The target is small ribosomal subunit protein bS20 from Thermodesulfobacteriota.

Target sequence: MAYHKSALKRARQSKERRMRNMSSKSMAKTAVKAVVAAVEENKAPEAGEALKKAVSVLQKIAGKKVIHRKKASRKISRLTRRVNKLDSAKAAPAA

Starting binder: QDDEDNREALRDLRKIIRFAKRTRSKEILEYTRILAEIVLIIFGEDEKSPAGRRIKRVVEDFLQ

Folding the sequences together gives this model.
């Protein structure tokens, strides 16, 4: 009886797909929760830094998720350019 | 089920938006707008989820 290989392969592929999807949303939840923690402590500098970090993490996650959606991929690219503009304005020395 | 993740994201997003509106920092407001759009992309695509549809509404109201 050689049917064991086929059944195991199907079960393994299904499990791996489920784990991959959960990991992406879990990482996104963690990044957002870090922002909430800083916001709830009412520390604006820490909230600003947590926001920047979360945007970077979430853009990476969203890029992986929207590979099949051209419209959403274009939106992510526009958002990345907006972030780069914000970072450039901040990098200007105060003199 | 799946709606639990979306409910969590909605609650967190509302807290972050409320903070951004209170602050007088344009930087925080602009990063919060970007965050909201990405949260919508990640969590709001499940249109069968009531929380997902609510995320879309909250984000659209904020970006208006």

Every structure and binding outcome here is a computational estimate, and none has been measured.

We begin with the binder edits D5E/Y31Q/E45Q. D5 pairs with target K29, E45 with target K65 and R69, and Y31 touches target L51, K52, L86 and D87. Predicted affinity is about the same, so the start remains our incumbent, the design to beat. Q31 keeps only L51 and K52, and the edited positions lose their salt bridges, suggesting those are dispensable.

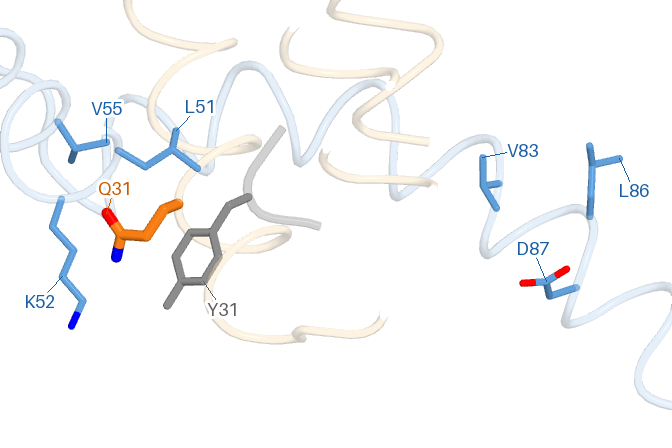
Y31Q beside target L51, K52 and L86, with the old side chain gray, the new one orange and the target blue. In every panel, a dashed line is a polar contact in that particular model; some don't hold up in repeat predictions, and the text doesn't count them.

Next is F19N/R33W/L35Y. F19 rests on target V39, A44 and A47, R33 grazes target R82, and L35 nestles among target L51, A54, V55 and L58. Predicted binding hardly changes. N19 makes little contact, but the binder shifts and Y35 finds target V32, V35 and V36, perhaps trading one hydrophobic patch for another.

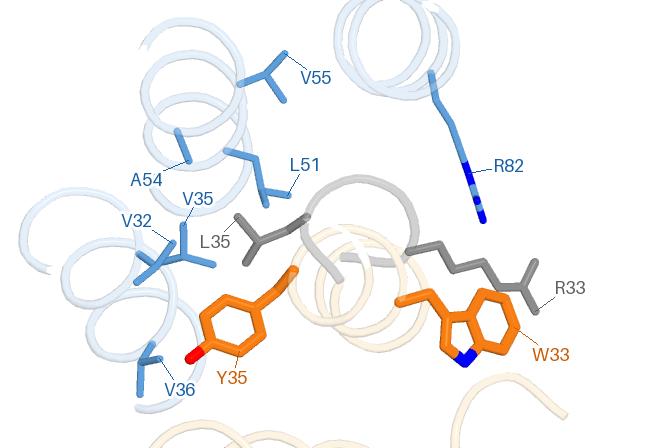
L35Y/R33W with target V32, V35, L51 and R82.

In E8D/Y31V/E37W, E8 starts out paired with target K29 and K33, Y31 beside target L51, and E37 paired with target R82. The model finds this variant about as likely to bind. The shorter D8 holds only K33, while W37 reaches target A72, K75 and I76, so gains may offset losses.

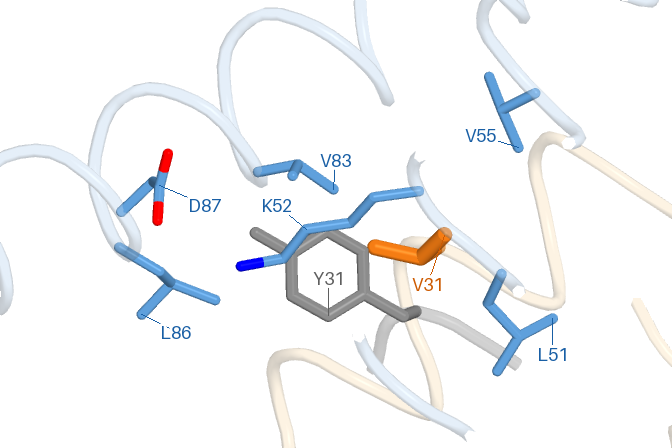
Y31V near target L51, K52 and V83.

Now consider D12W/E30Q/Y31N. D12 lies against target V32 and V36, E30 pairs with target R82, and Y31 touches target L51, K52, L86 and D87. Predicted affinity is lower. W12 covers more surface, but Q30 disengages, N31 keeps only L51, and binder E8 loses its bridge to target K33, possibly crowded by the tryptophan.

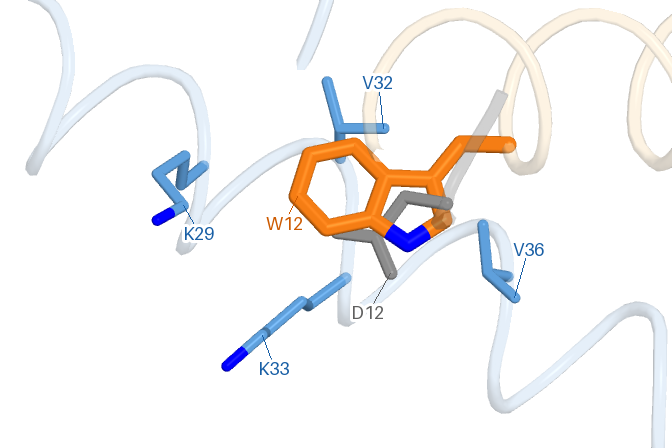
D12W against target K29, V32, K33 and V36.

I28L/I34H/F43K changes three hydrophobic contacts: I28 with target A44 and L51, I34 with target V55, L79, R82 and V83, and F43 with target K25 and A28. The result is a comparable predicted binder. H34 keeps most partners, yet L28 loosens and K43 lets go; the contacts don't explain this tolerance.

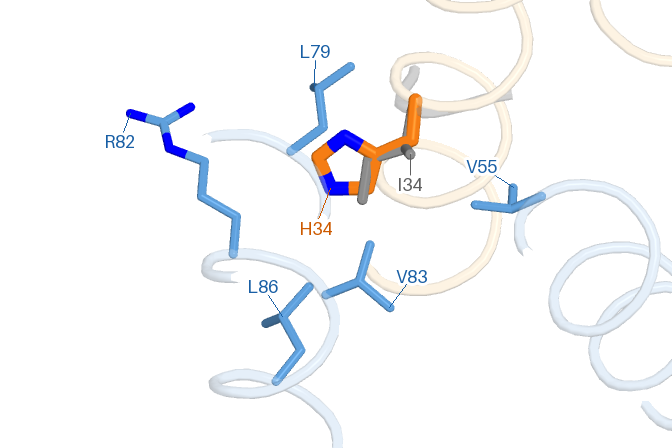
I34H among target V55, L79, R82 and V83.

With D5E/I38A/F43W, we alter D5 at target K29, I38 at target L58 and Q59, and F43 at target K25 and A28. This is predicted to boost binding, and becomes the incumbent. E5 touches K25, and W43 extends across target K29 and V32. A38 keeps L58, while binder I41 gains target A62. Plausibly the larger ring buries more nonpolar surface while alanine lets the binder's second helix settle closer, though we can't separate their contributions.

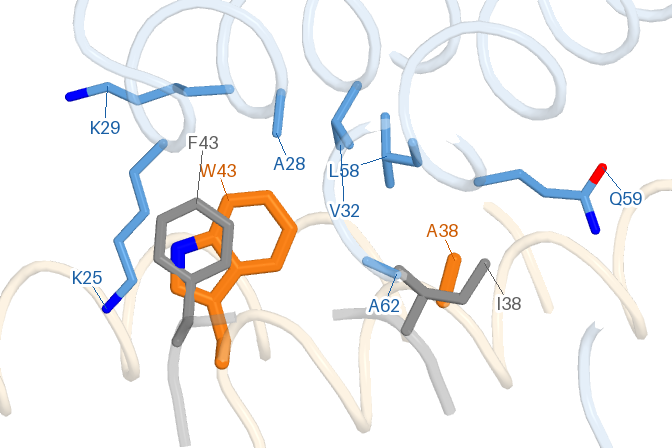
F43W/I38A with target K25, A28, K29, V32 and L58.

On that background comes L10A/Y31L/R54E. Y31 touches target K52, V55 and L86, whereas L10 and R54 have no lasting target partner. The variant is a poorer predicted binder. L31 meets target L51 and K52, so the cost may lie within the binder, where losing L10 could loosen the fold.

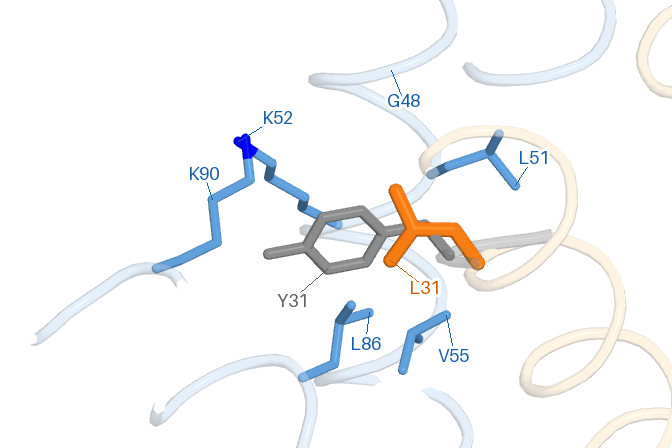
Y31L beside target L51, K52, V55 and L86.

Take E27Q/L35R/A38G. E27 pairs with target K52 and K90, L35 occupies the target patch from L51 to L58, and A38 touches L58 too. By the model, this variant is far less likely to bind, and it cannot be placed reliably on the target. Arginine probably brings charge into a greasy site, and glycine may destabilize the helix.

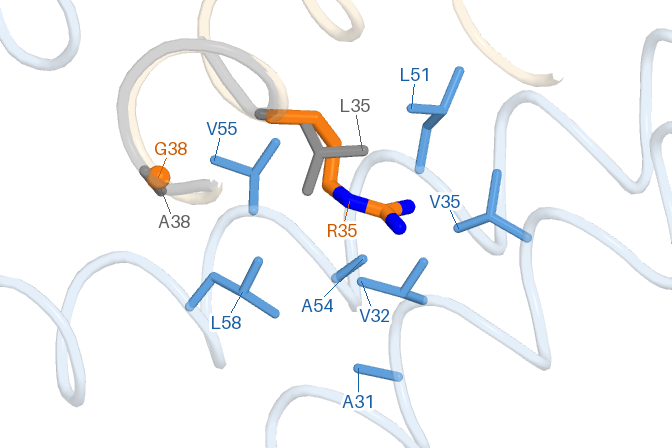
L35R/A38G laid onto the incumbent's pose, near target L51, A54, V55 and L58.

In Q1S/I28F/L29R, only I28 starts with target contacts, at A44 and L51. Predicted affinity is higher, and all three edits pass into the new incumbent. F28 lies over target A47, G48 and L51, and binder Y31 regains L51. Small alanine and glycine may leave room for a flat ring, although S1 and R29 could contribute without touching the target.

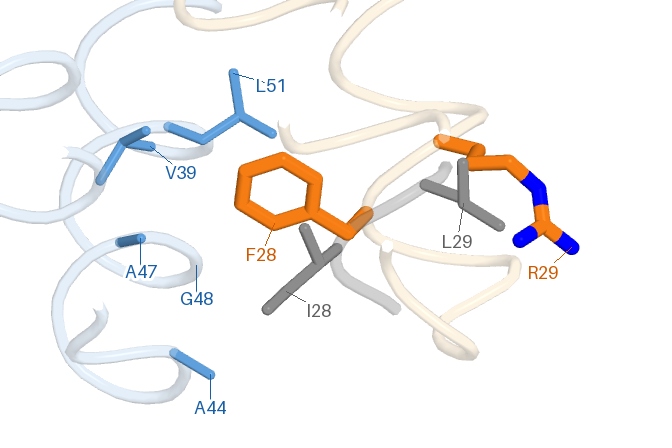
I28F/L29R with target A44, A47, G48 and L51.

Then we have L10A/Y31L/I34R. L10 is off the interface, Y31 covers target L51, K52 and V55, and I34 meets target V55 and Q59. These edits are predicted to diminish binding. L31 keeps its partners, but R34 loses Q59 and binder W43 loses target V32. The recurring L10A and Y31L are both suspects.

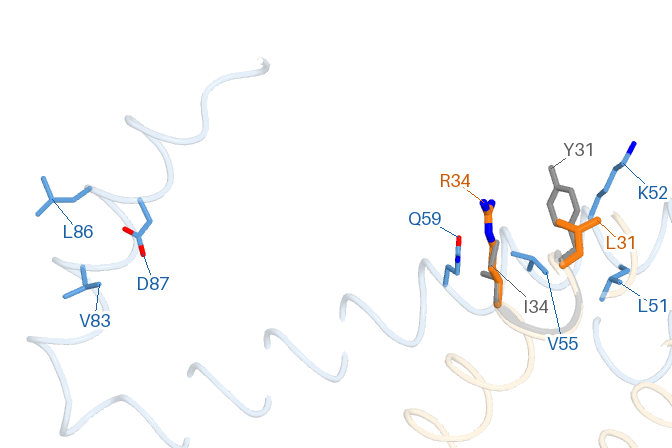
Y31L/I34R near target L51, K52, V55 and Q59.

For F28N/E30Q/T32F, recall F28 on target A47, G48 and L51; E30 is unengaged and T32 brushes L51. Predicted affinity is much lower. N28 retains only L51, even as F32 joins it and Q30 reaches target L86. A polar amide probably suits this nonpolar patch poorly, and the added ring may crowd its neighbors.

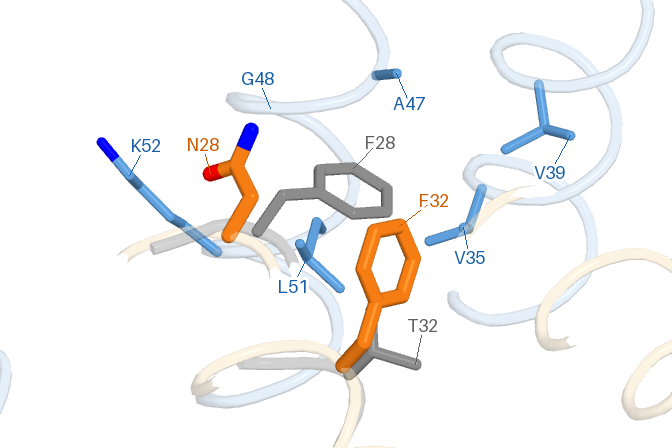
F28N/T32F against target A47, G48 and L51.

E8R/I42L/E45P replaces the acids paired with target K29, K33 and R69, plus I42, which touches target K25, L58, I61 and A62. We get a far poorer predicted binder. R8 disengages, binder D12 loses K33, L42 loses K25, and P45 only skims R69. Repulsion between arginine and the lysines is a likely cause, and proline may distort the helix end.

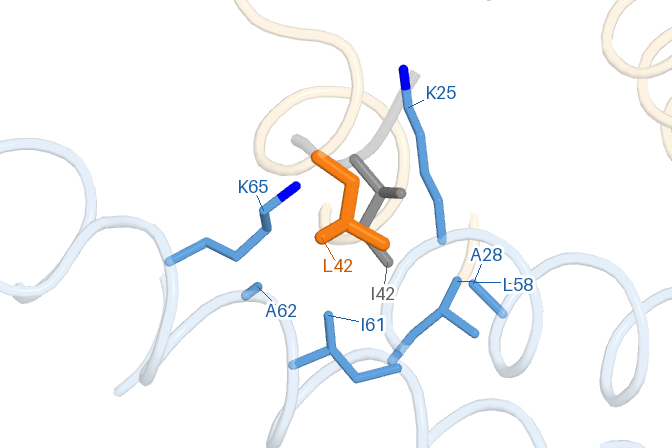
I42L among target K25, L58, I61 and A62.

In L10A/F28I/Y31Q, the noncontacting L10 changes along with the rings covering target A47, G48, L51, K52 and V55. The model rates this variant less likely to bind. I28 loses A47 and Q31 loses K52, so thinner packing could be responsible, but so could L10A again.

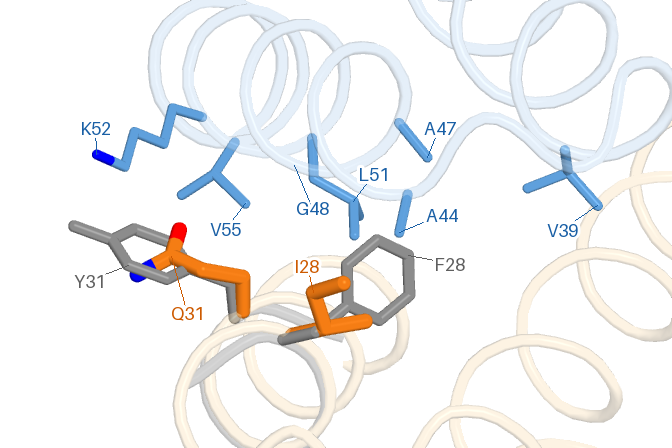
F28I/Y31Q with target A47, G48, L51, K52 and V55.

Turn to E5K/K15I/E37Y. E5 grazes target K25, K15 pairs with target E40, and E37 has no stable partner. Predicted affinity stays level. I15 moves to target V36 and Y37 meets target A72, K75, I76 and L79, perhaps compensating for the lost salt bridge.

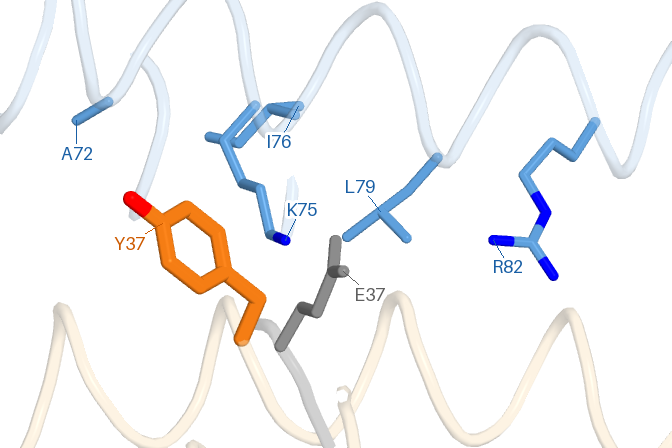
E37Y beside target A72, K75, I76 and L79.

E8W/F19Y/F28I alters E8 at target K29 and K33, F19 at target V39 and A44, and F28 at target A47, G48 and L51. Binding is predicted to diminish. Y19 and I28 keep nonpolar contacts, but W8 merely leans on K29, and binder D12 loses K33. The missing charge pairs seem a reasonable explanation.

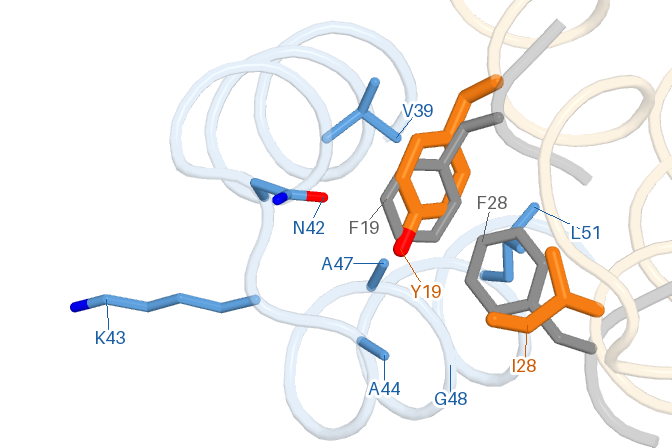
F19Y/F28I near target V39, A44, A47 and L51.

Y31F/A38Q/V39P falls entirely in the binder's second helix, where Y31 covers target L51, K52 and V55, A38 rests on target L58, and V39 just brushes that same leucine. By the model, this variant is much less likely to bind. The binder shifts, and F31 settles among target V35, L51, A54, V55 and L58, while Q38 and P39 find no lasting partner and binder E27 loses its bridge to target K52. Proline probably disrupts the helix, and glutamine may be too polar for the spot against L58.

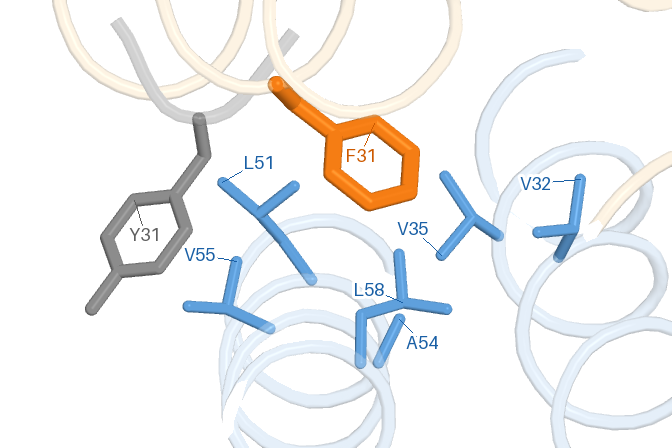
Y31F near target V35, L51, A54, V55 and L58, with the incumbent laid onto the variant's pose.

Now take I16M/F19Y/W43Q. I16 touches target V35 and V36, F19 target V39 and A44, and W43 target A28, K29 and V32. This is a poorer predicted binder. M16 keeps both valines, Y19 keeps V39, and Q43 falls away. Since lysine was tolerated in place of F43, we may be losing something particular to tryptophan's reach.

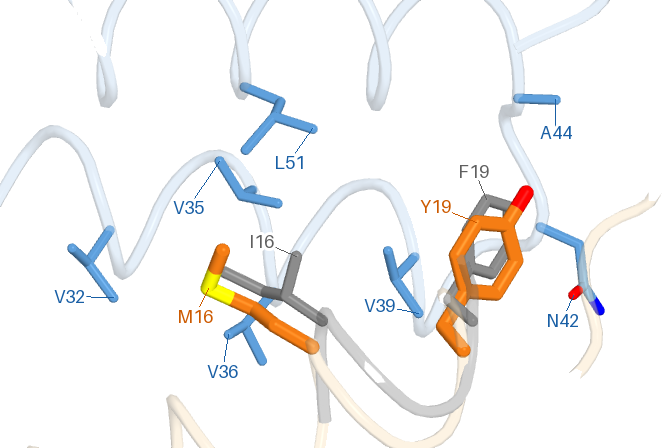
I16M/F19Y with target V35, V36, V39 and A44.

F28I/Y31Q/I34R revisits the rings over target A47 to V55, together with I34 at target V55 and Q59. Predicted affinity is essentially unchanged. I28 meets target A44 and L51, Q31 holds target L51 and K52, and R34 keeps V55. The same ring replacements fared worse alongside L10A, which points toward a structural role for L10 and cautions against crediting F28 alone for the earlier gain.

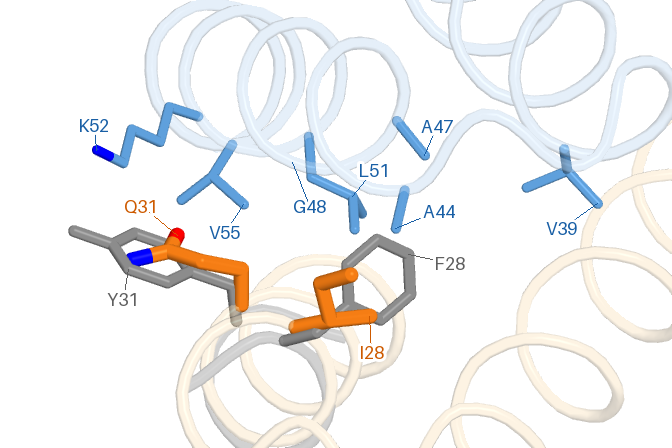
F28I/Y31Q beside target A44, L51, K52 and V55.

The best design is therefore the incumbent carrying Q1S/D5E/I28F/L29R/I38A/F43W, a far better predicted binder than the start, with a confidently modelled interface.

Final sequence: SDDEENREALRDLRKIIRFAKRTRSKEFREYTRILAEAVLIIWGEDEKSPAGRRIKRVVEDFLQ

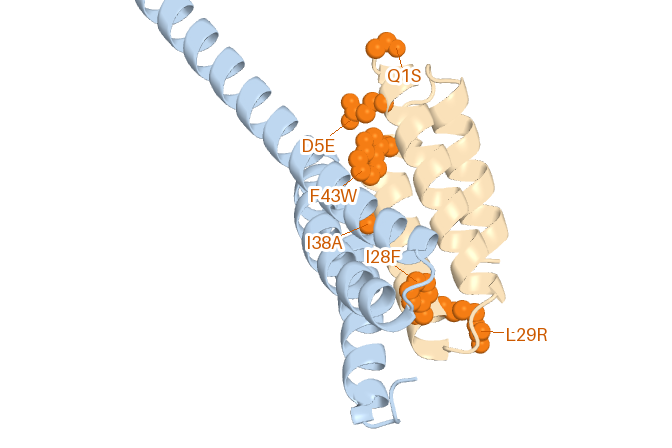
The final complex, with the target pale blue, the binder pale orange and side chains that differ from the start as orange spheres.

So what does this target want? The predictions favor a nonpolar face built from two binder helices: I16 and F19 along target V35, V36 and V39, and L35, I41 and I42 along the target stretch from L51 to V66. In the binder they favor small A38 together with broad W43, and a hydrophobic side chain at position 28, whether ring or branched. They also favor an acid at binder position 8, supported by D12, facing target K29 and K33. Binder positions 5, 31, 34 and 37 are more forgiving.

The warnings come from combined edits, so each is an inference. The predictions argue against positive charge or bulk at binder position 8, arginine at 35, a small polar residue at 28, and glycine or proline in the second helix. And they favor keeping binder L10, because a residue with no lasting target contact may still support those that form the interface.